A nanobody against a cyanobacterial GIY-YIG nuclease

The starting design was a nanobody (VHH) that lay across a helical face of its target, a GIY-YIG nuclease family protein from Cyanobacteriota, with CDR3 reaching a neighboring strand. All structures and changes in binding described here were predicted by computation, and none was checked by measurement.

Target: MSSGIFAVANIGKYRLYVGETHQLKTRWAKMMAMFVQGTFPSKKIQQAWQESGKERRFTFHTAQQISEEKTIFNYRQFLKDMGADDT

Starting design: QVQLVESGGGLVQPGGSLRLSCAASGFTFSDYDMNWYRQVPGQGLEWVTSILDDGRIDYADSVKGRFTVSRDNPKSTVSLQMNSLKPEDTGVYYCMALLFGGRVIYHWGQGTQVTVSS

Folding the sequences together gives this model.
Amino acid sequence: MSSGIFAVANIGKYRLYVGETHQLKTRWAKMMAMFVQGTFPSKKIQQAWQESGKERRFTFHTAQQISEEKTIFNYRQFLKDMGADDT
Amino acid sequence: QVQLVESGGGLVQPGGSLRLSCAASGFTFSDYDMNWYRQVPGQGLEWVTSILDDGRIDYADSVKGRFTVSRDNPKSTVSLQMNSLKPEDTGVYYCMALLFGGRVIYHWGQGTQVTVSS
């Protein structure tokens, strides 16, 4: 079921698309494996994660708001999710 | 002071079973999603399963049908029943607690070794 609301992780100065709200908790848990082992695909975000401590800030956005974000990381996954939600 | 302590690891033959437990203290357990990860030699850290604060469960494809996660909020424990174990399940298993809101807080355990070998 699509909510139309999407989660972005704010890690230092970087914004990382995670997923729709119902996917957030499980997708973030999966991403944590990469962050902990130092293998997140962006070195900048990997470094920012290590520097930001235990607290991560999430913000919630419409699809239009995500589409307007020019510097959001993992944007390709948003496009894939929008293909599945195609509305 | 937050603590997560895993137990129940050991040596088991292929096809065998183990039950891991993670005992939590120092936070409101029922508010947290609970997660299991494993560090597999040569393959890195892998997410295994999650059981959310609202009871939703998800599993990695590699363990679906063989592993069962559960939580006991009154006892502040999460458990992982591992059946039909394979050599590729060998690794150090960690529990991890996540609290979601506008901010995410997480805590890791120290790990318990699981070895599946004939």

Numbering is sequential along each chain, without antibody conventions. Binder framework residues Y37, L45 and W47 covered the target helix from A29 to Q37. Binder D33 and D53 formed salt bridges with target K25, and binder D58 with target K30. In CDR3, L98 and F100 lay against target W28, while G102 and V104 made backbone hydrogen bonds to the strand. Both chains began with an R56, so ownership matters. All edits were to the binder, each trial building on the best design so far, called the working design.

Trial 1 was G101R+V104I+Y106D, in CDR3. G101 had grazed target F58, V104 had rested on target R56 and F58, and Y106 on target M32 and K54. Predicted affinity was higher, and this became the working design. I104 added contact with target W28 and R57, though the backbone hydrogen bond was absent. D106 kept only M32, and R101 found no lasting partner. Fuller hydrophobic packing by isoleucine may have helped.

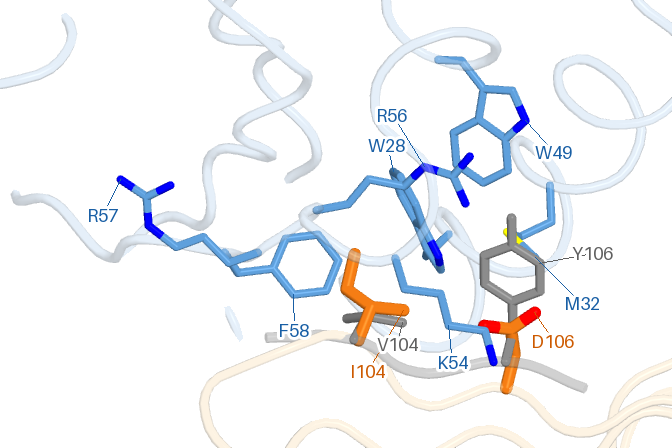
V104I and Y106D near target W28, M32 and R56, with old side chains gray, new ones orange and target residues blue. Throughout, dashed lines are the polar contacts of just the one model drawn; a bond that most other predictions lack is treated as absent in the text.

Trial 2, D33L+N35D+D58Y+I104M, replaced the partners of target K25 and K30, an asparagine beside target A29, and the isoleucine on target W28 and the strand. The variant ranked far lower and could not be placed reliably. Removing both salt bridges together may have been costly.

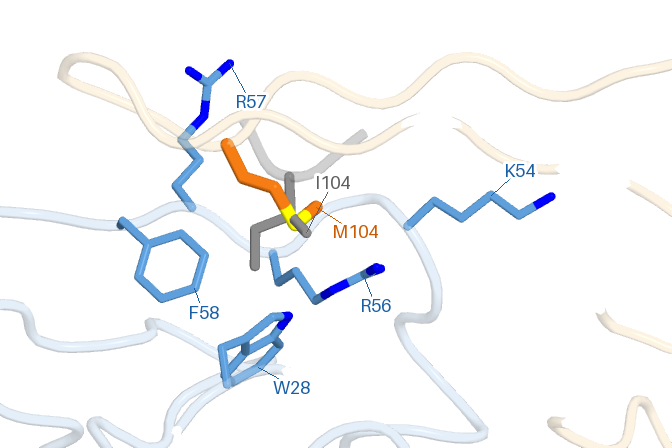
I104M with target W28, R56, R57 and F58.

Trial 3 combined S50R+L52R+L98I+I104G. S50 had skimmed target A29, L52 had touched target K25 and T26, and L98 and I104 had shared target W28. The calculation strongly disfavored it, leaving its position uncertain. Arginines near K25 could repel it, and glycine offers no side chain for packing.

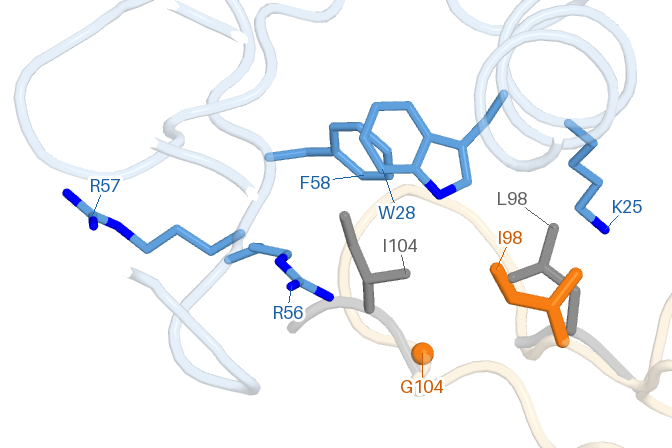
I104G and L98I overlaid on the earlier pose, with target W28 and F58.

Trial 4 made D33V+G102A, at the CDR1 salt bridge to target K25 and a CDR3 glycine near target R57 and F58. The pair was predicted to bind more tightly and was carried forward. V33 still lay against K25, without the charge pairing, and A102 only brushed the strand. These contacts do not explain the gain, although alanine might have stiffened the loop.

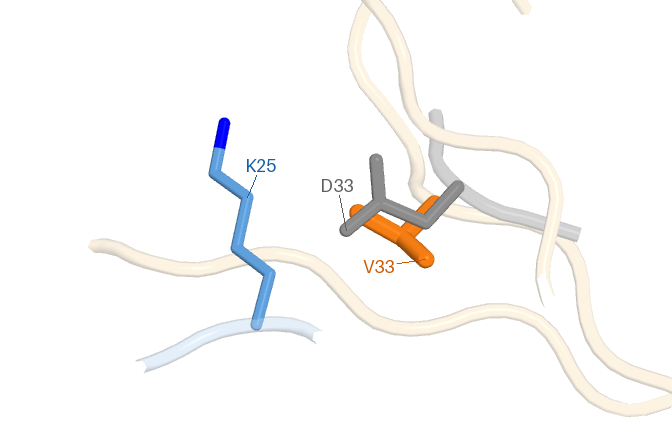
D33V beside target K25.

In trial 5, L98I+F100R+R101G, L98 had covered target W28 and A29, F100 had nestled among target L24, K25, W28 and F58, and R101 had been free. Predicted affinity was much lower, with no dependable binding arrangement. A charged arginine probably suited that largely hydrophobic patch poorly.

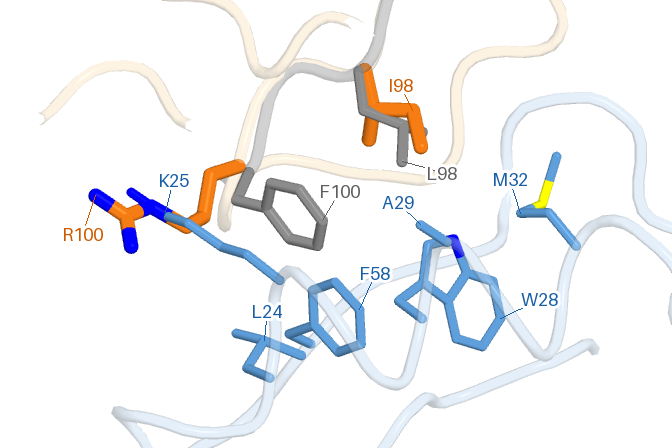
F100R and L98I overlaid on the earlier pose, with target L24, K25, W28 and F58.

Trial 6, V33D+D58Y, changed the valine on target K25 and the aspartate paired with target K30. It was far inferior by the score. D33 regained its salt bridge, while Y58 traded K30 for packing on target T26. Binder R103 gained a hydrogen bond to the backbone of target K54, and binder R56 lost one to target H22. The lost interactions may have outweighed the new ones in this setting.

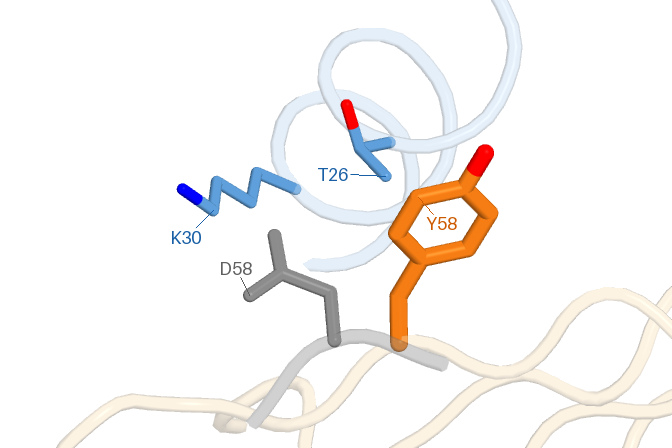
D58Y with target T26 and K30.

Trial 7 introduced V33N+S50N+L52T+D53L. V33, L52 and D53 had surrounded target K25, and S50 had been near target A29. The variant ranked much lower, and its placement was unresolved. K25 was left without an acidic partner, a plausible cause.

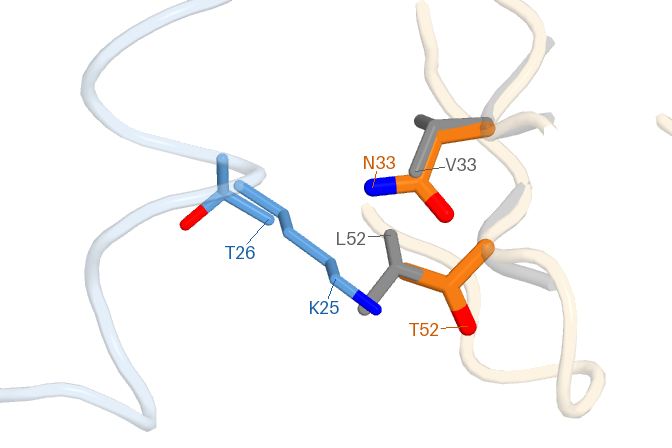
V33N and L52T overlaid on the earlier pose, with target K25 and T26.

Trial 8 was V33I+L52F+R56Q+L98H. V33 and L52 had touched target K25, binder R56 had bonded to the backbone of target H22, and L98 had lain on target W28 and A29. It was predicted to bind far more weakly, with no trustworthy complex. Crowding around K25 or a polar histidine against W28 could have been responsible.

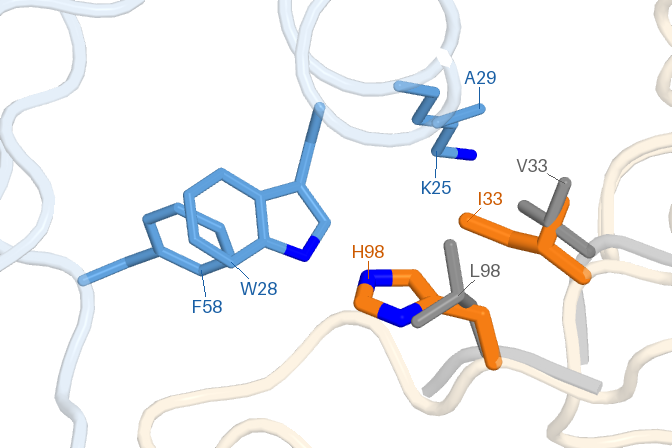
L98H and V33I with target K25, W28 and A29.

Trial 9, R56Q+R101Y, replaced the binder arginine bonded to target H22 and the unengaged one in CDR3. The calculation disfavored it. Q56 made no persistent contact and Y101 merely grazed target F58, so little seemed to compensate for the lost hydrogen bond.

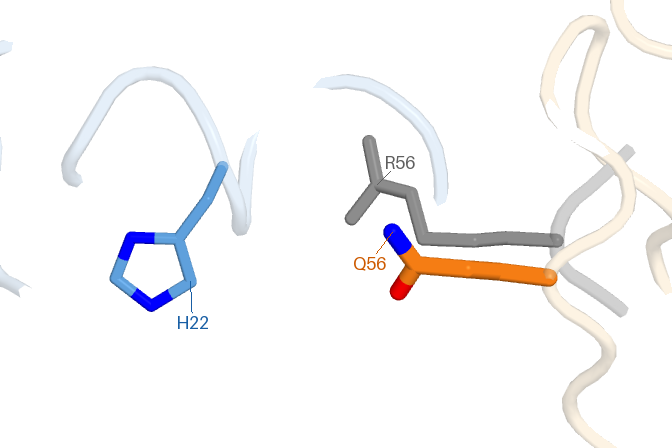
Binder R56Q near target H22.

Trial 10 was V33D+D58Y+L98M+F100L. V33 had touched target K25, D58 had paired with target K30, and L98 and F100 had covered target W28 and its neighbors. The variant was superior by the score and became the working design. D33 and Y58 made the same contacts as in trial 6, and the H22 bond again disappeared. M98 shifted to K25, while L100 kept K25, W28 and target F58 but left L24. Only L98M+F100L separated this variant from trial 6, so that pair made the difference, perhaps because more flexible side chains let the loop settle.

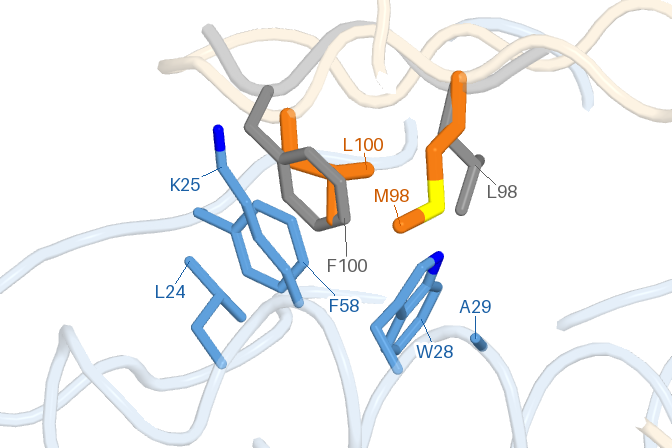
F100L and L98M with target L24, K25, W28 and F58.

Trial 11 made L52F+D106K, at residues resting on target K25 and M32, respectively. Predicted affinity was far lower, and the binder had no well-defined position. Phenylalanine may have crowded K25, or lysine may have been repelled by nearby target R56.

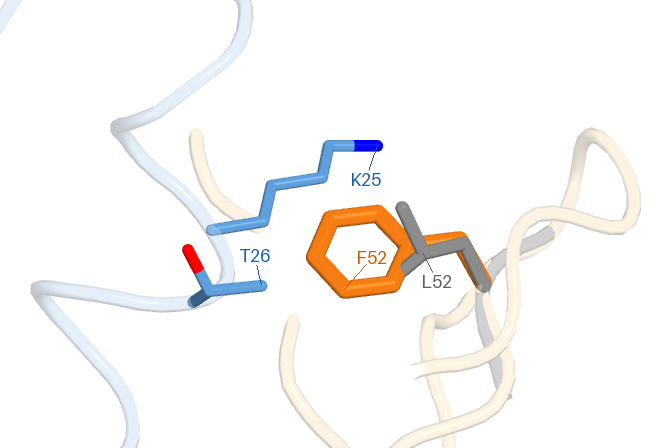
L52F overlaid on the earlier pose, with target K25 and T26.

Trial 12 combined L52G+Y58F+L100M+I104M. L52 had touched target K25, Y58 target T26, and L100 and I104 target W28 and the strand, where I104 now had a backbone hydrogen bond. The variant ranked higher and was kept. G52 largely withdrew from K25, which binder F58 now reached, possibly using the freed space. M100 added target L24 and M104 added target A9. Binder M98 moved from K25 to target W28 and M32, D106 formed a salt bridge with target R56, and binder W108 left M32. Long, pliable methionines apparently filled this surface well, though no edit was tested alone.

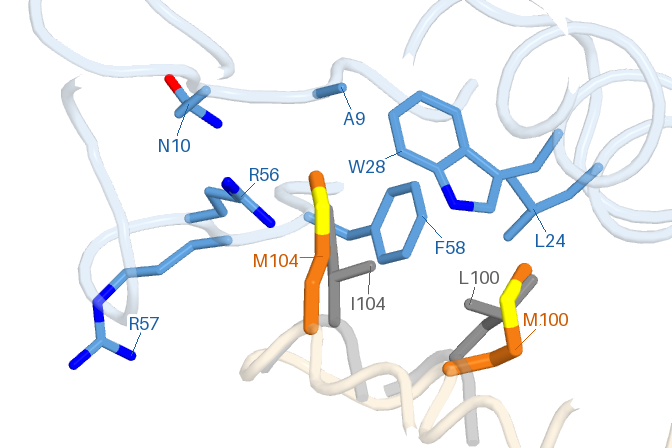
I104M and L100M with target A9, L24, W28 and F58.

Trial 13 was D53Y+D54W+M104S+D106I. D53 and D106 had paired with target K25 and R56, D54 had skimmed K25, and M104 had spanned target A9, W28 and the strand. It was strongly disfavored by the calculation and gave no credible docked structure. Losing those charge pairs and a large hydrophobic side chain was the likely reason.

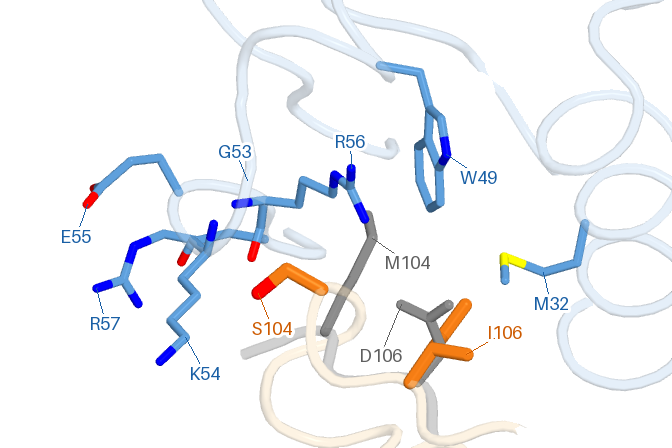
M104S and D106I overlaid on the earlier pose, with target M32, W49 and R56.

In trial 14, D33K+S50R+D54S+F58Y, binder D33, D54 and F58 had bordered target K25, and S50 target A29. The variant was far inferior by the score, its orientation uncertain. Added positive charge probably repelled K25.

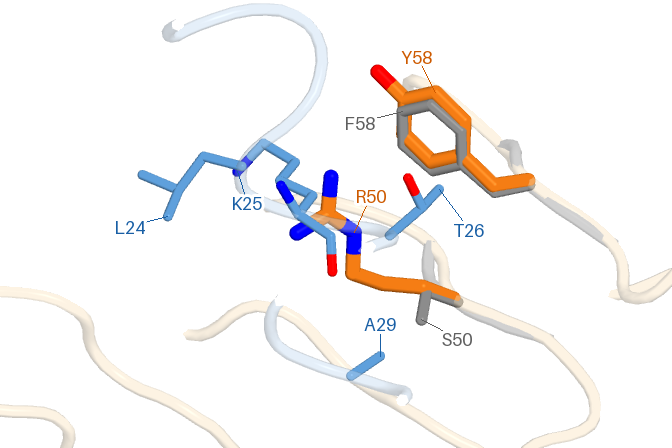
F58Y and S50R overlaid on the earlier pose, with target K25, T26 and A29.

Trial 15, F58Y+M104F, altered the ring on target K25 and T26 and the methionine reaching target A9. It was predicted to bind much more weakly. Y58 kept only T26, and F104 exchanged target A9 and R57 for M32 and W49. The rigid ring may have been unable to follow methionine's path, though the added hydroxyl at 58 could also have mattered.

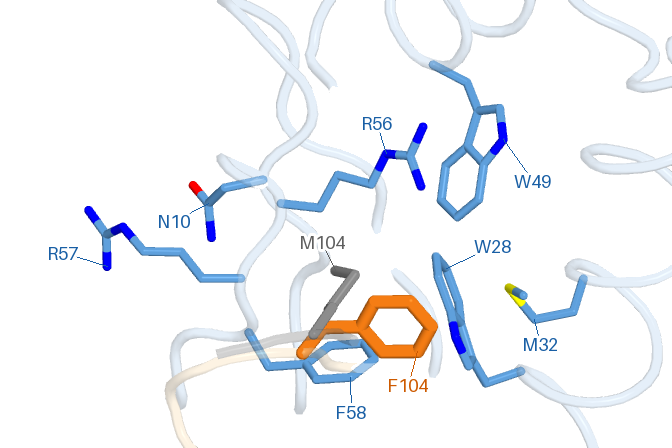
M104F with target W28, M32, W49 and F58.

Trial 16 made D33S+S50A+G52A. D33 had paired with target K25, while S50 and G52 had lightly touched target A29 and K25. It ranked far lower, without a reliable model of the complex. The salt bridge may have mattered more here than in trial 4, or alanine may have crowded binder F58.

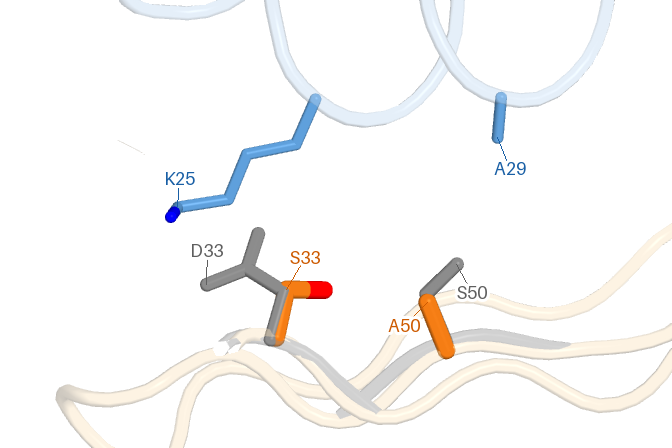
D33S and S50A overlaid on the earlier pose, with target K25 and A29.

Trial 17, D54G+D106S, removed an acid near target K25 and another that touched target M32 and paired with target R56. Predicted affinity was lower. G54 lost contact, and S106 only grazed M32. Binder D53 also lost its K25 salt bridge and M98 left M32, suggesting weaker anchoring on both sides.

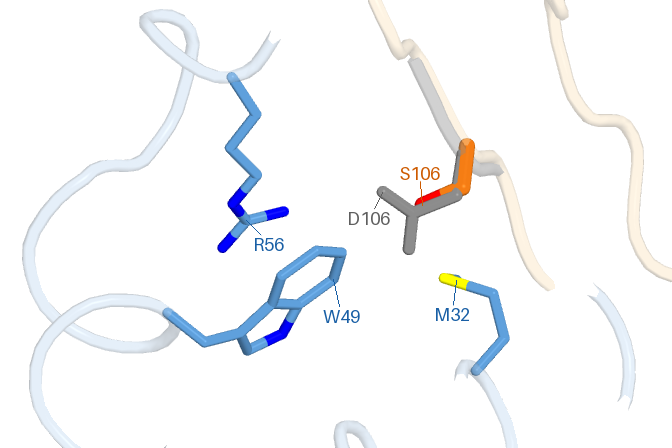
D106S with target M32, W49 and R56.

Trial 18 was R101P+M104V. R101 had brushed target F58, and M104 had extended to target A9. The calculation heavily disfavored it. P101 settled on target F58 and F60, but V104 reached neither A9 nor R57, and binder M98 left target M32. Valine was probably too short, and proline may have distorted the loop.

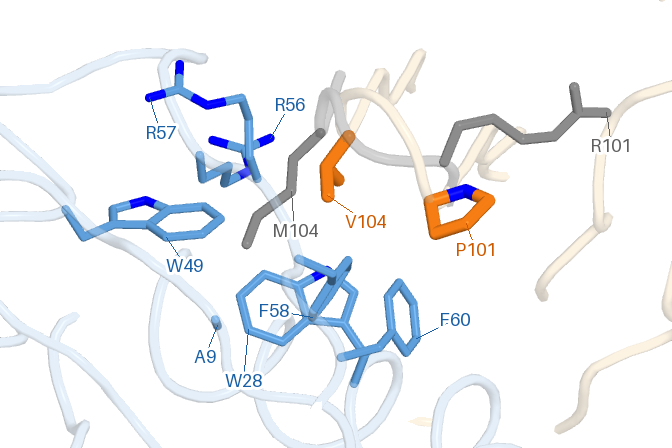
M104V and R101P with target A9, W28, F58 and F60.

Trial 19 combined R56K+R101N+A102S+D106E. Binder R56 and R101 had skimmed target H22 and F58, A102 had bonded to the backbone of target F58, and D106 had paired with target R56. It ranked much lower. S102 and E106 preserved their interactions, N101 remained marginal, K56 lost contact, and binder M98 left target M32. Such small changes do not readily explain so large a drop.

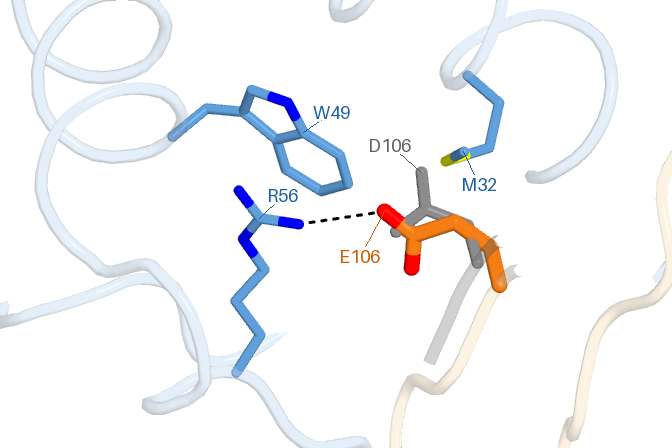
D106E with target M32, W49 and R56.

The best design overall came from trial 12 and carried L52G+D58F+L98M+F100M+G101R+G102A+V104M+Y106D relative to the start. Its interface was confidently modelled, and its predicted affinity was far higher than the starting design's.

Final design: QVQLVESGGGLVQPGGSLRLSCAASGFTFSDYDMNWYRQVPGQGLEWVTSIGDDGRIFYADSVKGRFTVSRDNPKSTVSLQMNSLKPEDTGVYYCMAMLMRARMIDHWGQGTQVTVSS

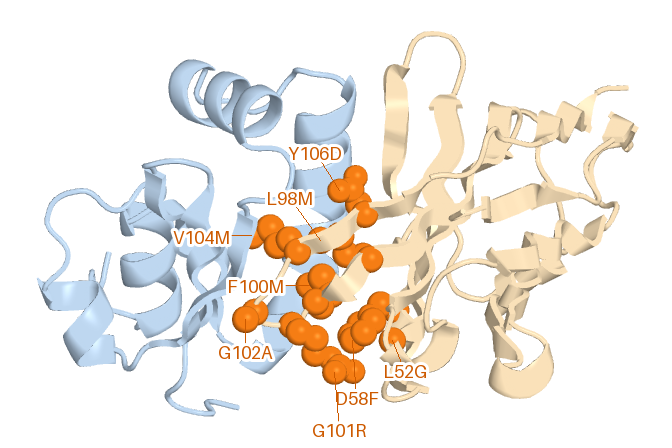
The final complex, with the target pale blue, the binder pale orange and side chains differing from the start as orange spheres.

Against this target, the predictions favored flexible hydrophobic side chains around target W28, with methionine at binder positions 98, 100 and 104. CDR3 held the target strand through backbone hydrogen bonds at 102 and 104, while the unedited framework residues Y37, L45 and W47 covered the helix. The favored design placed acids at 33 and 53 for target K25 and at 106 for target R56, although valine at 33 was tolerated earlier. It also paired phenylalanine at 58 with glycine at 52.

The predictions argued against positive charge near target K25 or at binder 106, polar side chains at 98 or 100, bulky residues at 52, and shortening M104 or making it aromatic. Every trial changed several residues, so these preferences are inferences from combinations, and trials 6 and 10 showed that the same edits could fare very differently depending on the rest of the interface.